Sequence edits in a nanobody against papillomavirus protein E6

The target is protein E6 from a papillomavirus.

Target sequence: MEPVYSIPALCRLCRVTIDRLHLPCLFCHNVLSLGDLYSFMFKDLNVVIRGYRLFACCVNCLLISANYEMQQYYQCTANASTVQCLTRKSLLFLYVRCDVCMKPLSATEKFDCLTKNDEMHLVRSIWRGTCRLCRKK
Starting nanobody, numbered sequentially like the target: EVQLVESGGGLVQPGGSLRLSCAASGYTDSPLYFGWYRQAPGKGREFVAAILGTSLTNYADSVKGRFTISRDNSKNTVYLQMNSLRAEDTAVYYCAARLSVDDDTEYWGQGTQVTVSS

Every structure and every binding outcome described here is computed; none is measured.

The first round makes two edits in the third binding loop (CDR3) of the nanobody, Arg98 to Gln and Asp104 to Thr. In the starting design, Arg98 rests on the target's Leu26, while Asp104 hydrogen-bonds to the target's Asn46. The interaction between the target and the Arg98 to Gln, Asp104 to Thr variant is predicted to benefit, and this variant becomes the reference. Gln98 now hydrogen-bonds to the target's Arg50, and Thr104 sits against Val48. A likely reason is that a neutral polar side chain suits the neighborhood of Arg50 better than a second positive charge, though the two edits are not separated.

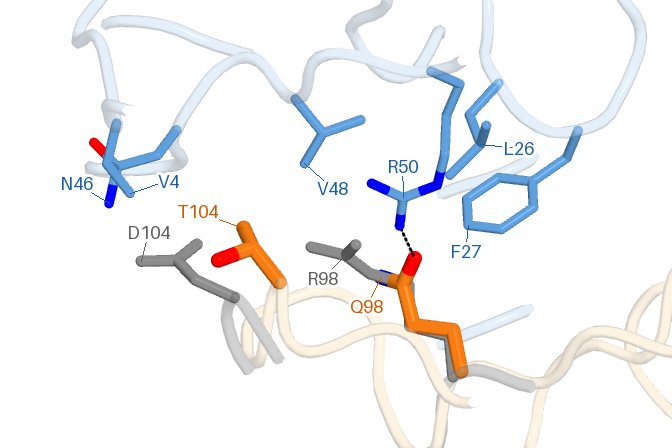
Close-up of Arg98 to Gln and Asp104 to Thr, with the old side chains in gray, the new ones in orange and target residues including Leu26, Asn46, Val48 and Arg50 in blue. In every panel, a dashed line is a polar contact in that particular model; a bond that most other predictions lack is treated as absent in the text.

The second round edits Asp29 to Asn in the first loop (CDR1) and Asp103 to Trp in CDR3. Asp29 lies against the target's Tyr73, and Asp103 forms a salt bridge with its Arg124. Asp29 to Asn with Asp103 to Trp, within the binding region of the binder, is predicted to disfavor binding to the target strongly, and the reference stands. Asn29 keeps Tyr73 and adds a side-chain hydrogen bond to the backbone of Gln72. Trp103 reaches a broad greasy patch that includes Leu26, Phe27 and Phe40, but the binder's Thr104 leaves Val48. Perhaps so large a ring disturbs its own loop; the contacts alone do not explain the size of the loss.

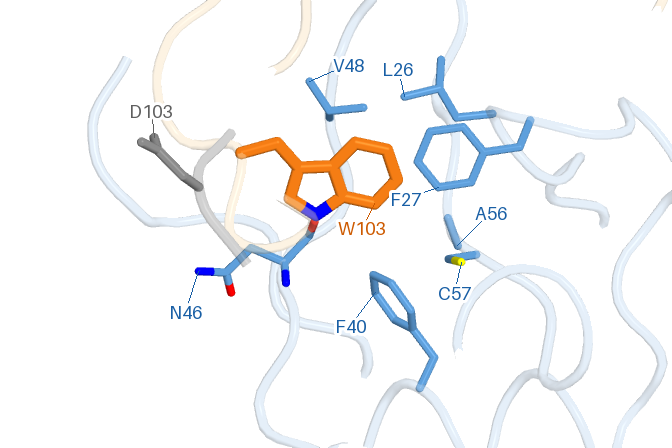
Close-up of Asp103 to Trp, with target residues including Leu26, Phe27, Phe40 and Val48.

The third round edits Leu99 to Gly and Thr104 to Ser, both in CDR3. Leu99 offers a backbone hydrogen bond to the target's Tyr73, and Thr104 covers Val48. Should this pair be adopted, the target is predicted to be held far more weakly, so the reference is kept. Gly99 retains the backbone bond, while Ser104 exchanges Val48 for a backbone hydrogen bond to Arg50. Serine lacks threonine's methyl group, which may cost nonpolar contact, but the listed contacts do not account for so large a drop.

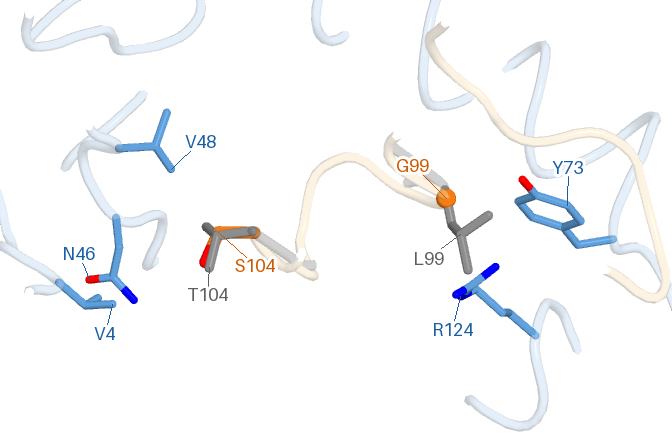
Close-up of Leu99 to Gly and Thr104 to Ser, with target residues including Val48, Tyr73 and Arg124.

The fourth round combines Leu56 to Ser in the second loop (CDR2) with Asp102 to Glu and Thr105 to Lys in CDR3. Leu56 grazes the target's Cys61 and Ile64; Asp102 pairs with Arg97 but lies near the like-charged Glu69; Thr105 has no steady contact. Following these three edits, the target is expected to be bound better than by the reference, and the variant replaces it. Glu102 keeps the salt bridge and also lies along Arg97, Ser56 only brushes Ile64, and Lys105 comes loosely near Arg50. The longer acid may fit Arg97 more fully, but no single edit can be credited, and the binder's Asp103 loses its salt bridge to Arg124.

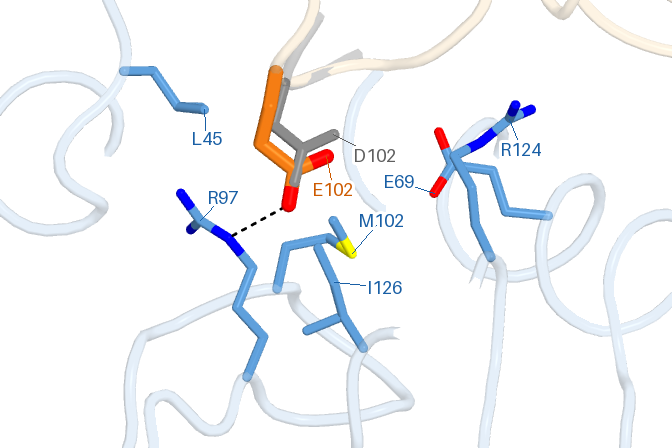
Close-up of Asp102 to Glu, with target residues including Glu69, Arg97 and Arg124.

The fifth round edits Pro31 to Ile in CDR1, where the proline's backbone hydrogen-bonds to the target's Tyr68. Binding to the target is what is examined for the Pro31 to Ile variant, and the computed result is rough parity with the reference, which is retained. Ile31 makes the same backbone bond. Since the backbone does the work here, the side chain probably matters little.

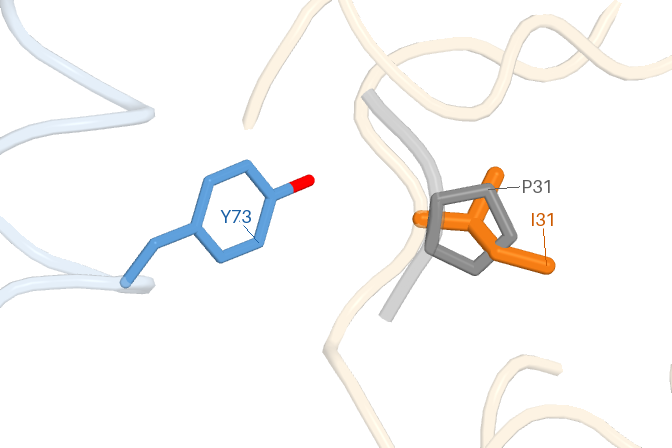
Close-up of Pro31 to Ile, with the target's Tyr73.

The sixth round edits Tyr33 to Gly in CDR1 and Glu102 to Asp in CDR3. Tyr33 covers the target's Leu26 and Phe27; Glu102 lies along Arg97 and pairs with it. The interaction between the target and the Tyr33 to Gly, Glu102 to Asp variant is predicted to be nearly unaffected, and the reference does not change. Gly33 only skims Phe27, but the binder's Leu32 and Gln98 move onto that residue, and Asp102 keeps the salt bridge. The neighbors may make up for the missing ring.

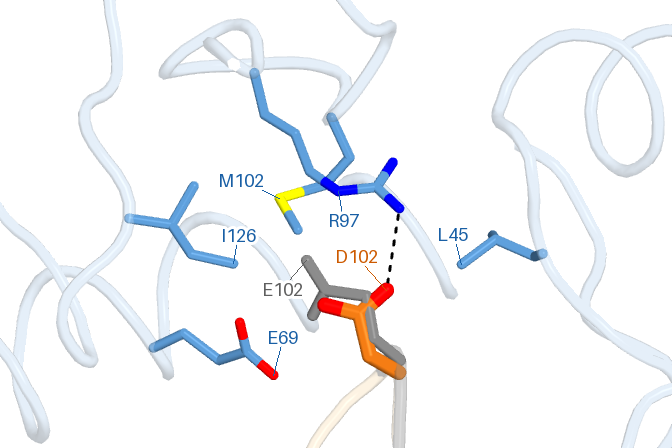
Close-up of Glu102 to Asp, with target residues including Leu45, Glu69 and Arg97.

The seventh round edits Glu102 to Thr alone, removing the side chain that pairs with the target's Arg97. Glu102 to Thr within the binding region of the binder is predicted to have a roughly neutral influence on binding to the target, and the reference stays. Thr102 has only slight contact with Leu45 and Arg97. The salt bridge therefore seems to add little net benefit, perhaps because Glu102 also lies near the target's acidic Glu69.

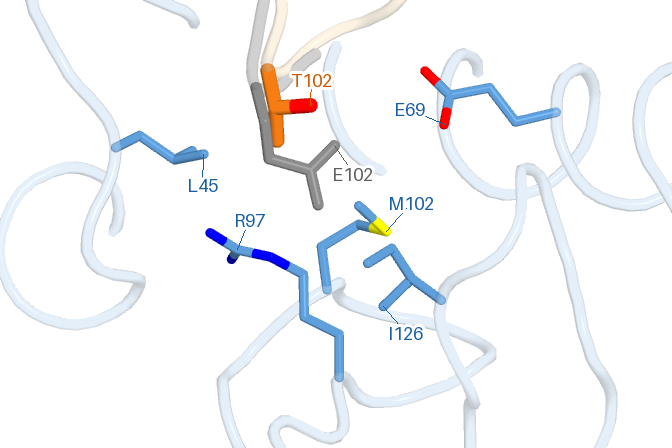
Close-up of Glu102 to Thr, with target residues including Leu45, Glu69 and Arg97.

The eighth round edits Gly53 to Leu in CDR2, at a point where the glycine lightly meets the target's Tyr68. Should Gly53 to Leu be adopted, the target is predicted to be held far more weakly; the reference remains. Leu53 gains only faint contact with Gln72 and Tyr73. Meanwhile the binder's Leu52 comes away from Cys61 and Ile64, and Pro31 loses its backbone bond to Tyr68. The added bulk probably pushes better-placed neighbors aside.

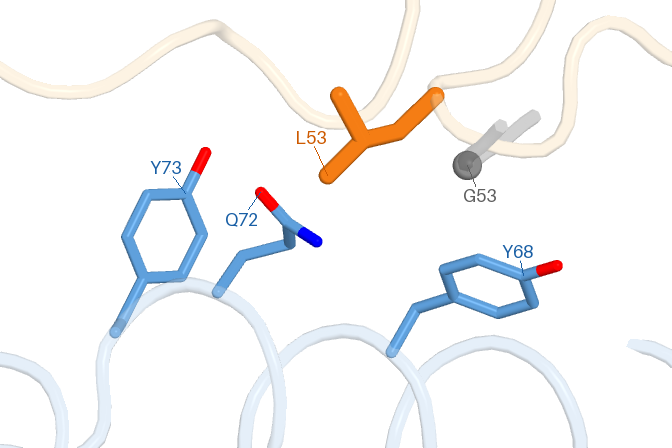
Close-up of Gly53 to Leu, with the target's Tyr68, Gln72 and Tyr73.

The ninth round edits Leu32 to Met in CDR1 and Thr104 to Pro in CDR3. Leu32 nestles against the target's Ser65 and Tyr68 and gives a backbone hydrogen bond to Tyr73; Thr104 sits on Val4 and Val48. Following this pair of edits, the target is expected to be bound far worse than by the reference, which is kept. Met32 holds its side-chain contacts and adds Phe27 but loses the backbone bond, while Pro104 hardly meets Val48. The binder's Val101 also loses its backbone bond to Glu69. These lost hydrogen bonds may explain part of the drop, whichever edit causes them.

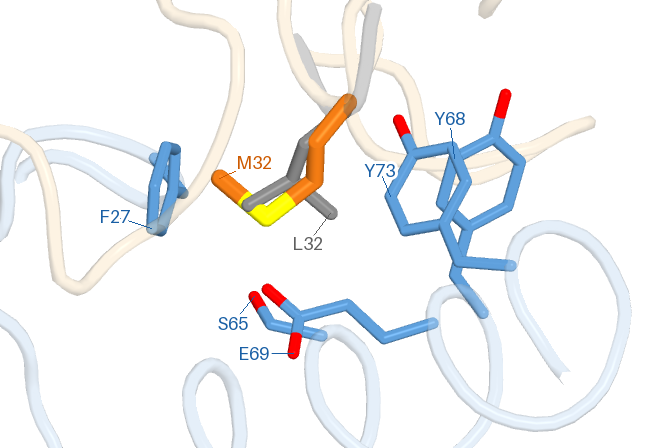
Close-up of Leu32 to Met, with target residues including Phe27, Ser65, Tyr68 and Tyr73.

The tenth round edits Leu52 to Phe in CDR2 and Leu99 to Asp in CDR3. Leu52 fills in against the target's Phe27, Cys61 and Ile64; Leu99 makes backbone hydrogen bonds to Tyr73 and Arg124. Binding to the target is what is examined for this double variant, and the computed result is a loss relative to the reference, which stands. Phe52 keeps its contacts and adds Ser65, whereas Asp99 keeps only the bond to Arg124. Val101 again loses its bond to Glu69. Fewer backbone bonds may be the cause, but the edits are not separated.

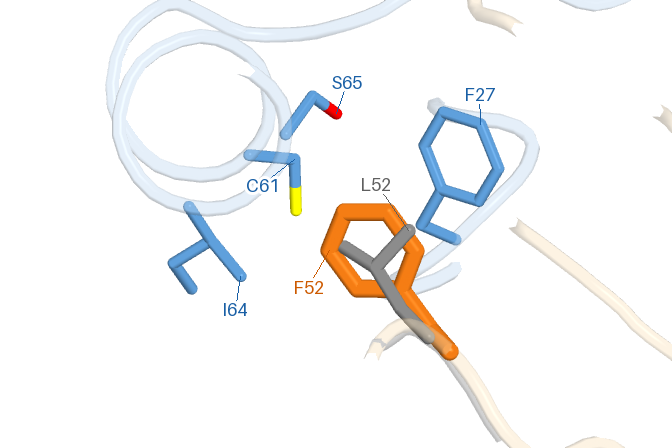
Close-up of Leu52 to Phe, with the target's Phe27, Cys61, Ile64 and Ser65.

The eleventh round edits two CDR1 residues, Tyr27 to Val and Tyr33 to Gly. Tyr27 has no steady contact with the target; Tyr33 covers Leu26 and Phe27. The interaction between the target and the Tyr27 to Val, Tyr33 to Gly variant is predicted to benefit, and it becomes the reference. Val27 still makes no steady contact and Gly33 only skims Phe27, but Leu32 and Gln98 settle onto Phe27 and Ser56 onto Ile64. Removing the ring may make room for them, yet similar shifts at Phe27 bring no gain in the sixth round, so the cause stays open.

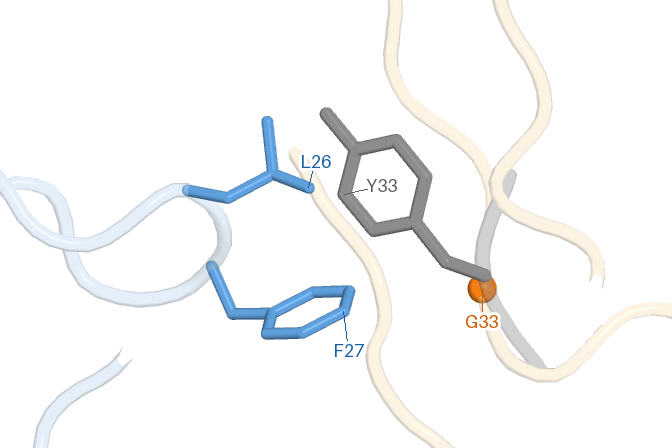
Close-up of Tyr33 to Gly, with the target's Leu26 and Phe27.

The twelfth round edits Ser100 to Trp in CDR3, where the serine lies against the target's Arg124. Ser100 to Trp within the binding region of the binder is predicted to favor binding to the target, and the variant becomes the reference. Trp100 covers both Arg124 and Ile126, and the binder's Asp29 now forms a salt bridge with Arg124. A large aromatic surface plausibly suits this mix of nonpolar and cationic side chains.

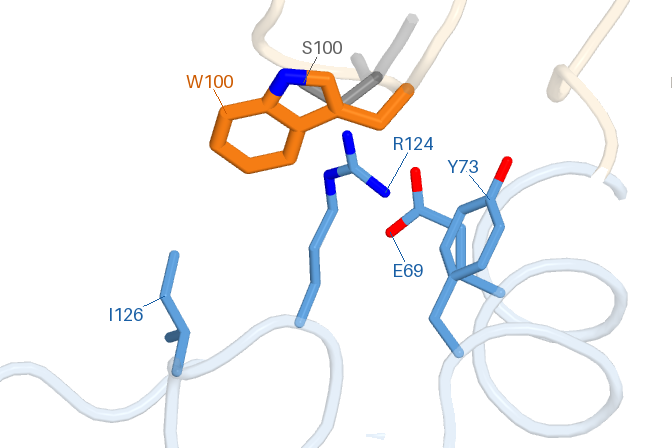
Close-up of Ser100 to Trp, with the target's Glu69, Tyr73, Arg124 and Ile126.

The thirteenth round edits Gln98 to Arg and Thr104 to Asp in CDR3. Gln98 touches the target's Leu26 and Phe27 and hydrogen-bonds to Arg50; Thr104 rests on Val48. Should this pair be adopted, the target is predicted to be held more weakly, and the reference is retained. Arg98 keeps the nonpolar contacts but sets its positive charge near Arg50, and Asp104 has no steady contact. Charge repulsion at Arg50 and a charged group beside Val48 are both plausible costs.

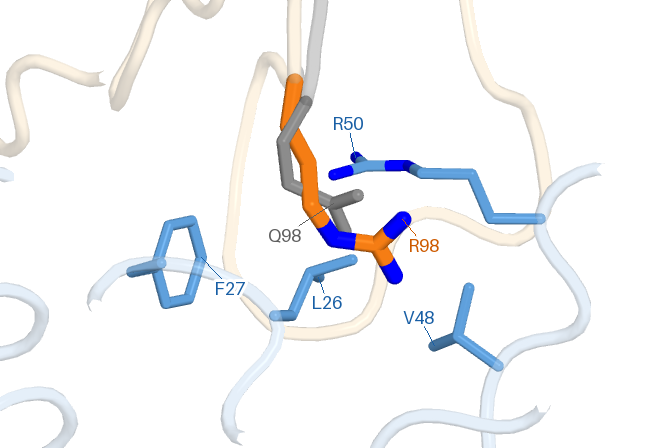
Close-up of Gln98 to Arg, with the target's Leu26, Phe27, Val48 and Arg50.

The fourteenth round edits Glu102 to Met, again at the residue paired with the target's Arg97. Following Glu102 to Met, the target is expected to be bound about as well as by the reference, which does not change. Met102 gives up the salt bridge and lies on Leu45 instead. A nonpolar contact may offset the lost charge pairing.

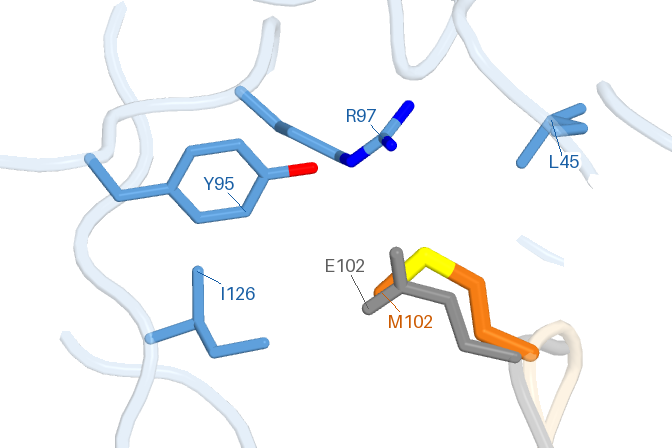
Close-up of Glu102 to Met, with target residues including Leu45, Arg97 and Ile126.

The fifteenth round edits Ser30 to Asp in CDR1 and Glu102 to Asp in CDR3. Ser30 gives a backbone hydrogen bond to the target's Tyr73, and Glu102 pairs with Arg97. Binding to the target is what is examined for this double variant, and the computed result is a loss relative to the reference, which stands. Asp30 keeps its backbone bond, but Asp102 leaves Arg97 for Leu45 and Asn46. The salt bridge from Asp29 to Arg124 and the backbone bond from Val101 to Glu69 also disappear. Losing these polar links may matter, though neither edit can be singled out.

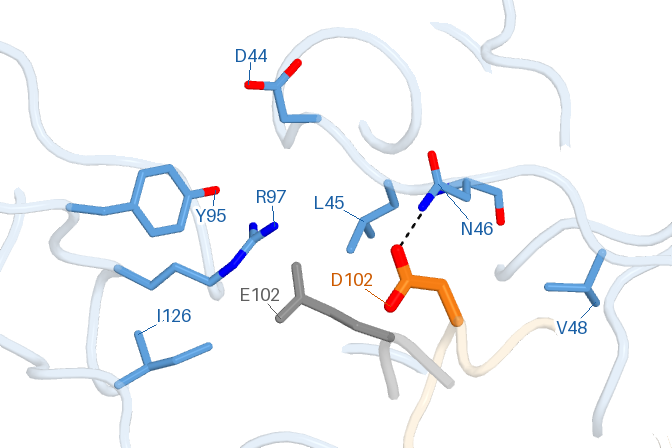
Close-up of Glu102 to Asp, with target residues including Leu45, Asn46 and Arg97.

The best design overall is the twelfth-round variant, predicted to bind far better than the starting nanobody.

Final nanobody: EVQLVESGGGLVQPGGSLRLSCAASGVTDSPLGFGWYRQAPGKGREFVAAILGTSSTNYADSVKGRFTISRDNSKNTVYLQMNSLRAEDTAVYYCAAQLWVEDTKEYWGQGTQVTVSS

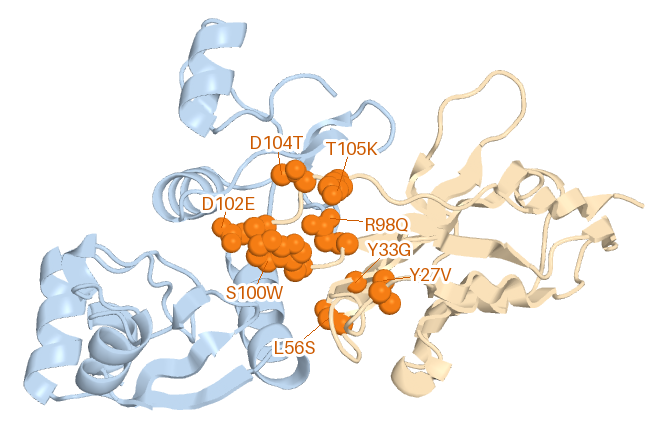
The whole final complex, with the target in pale blue, the binder in pale orange and the side chains that differ from the start as orange spheres.

Taken together, the predictions favor a binder that meets E6 with nonpolar side chains and a set of backbone hydrogen bonds. Leu32 and Leu52 cover the target's Phe27, Ser65, Tyr68, Cys61 and Ile64, and the paired edits that alter them give no gain. Position 100 favors a large aromatic residue against Arg124 and Ile126, the clearest single-edit gain. Position 98 favors a neutral polar residue near Arg50 over arginine, and position 104 favors threonine beside Val48, although both lessons rest on paired edits. Position 53 is best left as glycine, since leucine there is costly. Leu99 and Asp103 also look best left alone, with the same doubt about paired edits. Positions 31 and 102 are more tolerant: isoleucine serves as well as proline at the first, and threonine or methionine as well as glutamate at the second. What to avoid is added positive charge at position 98 and bulk that displaces neighboring contacts.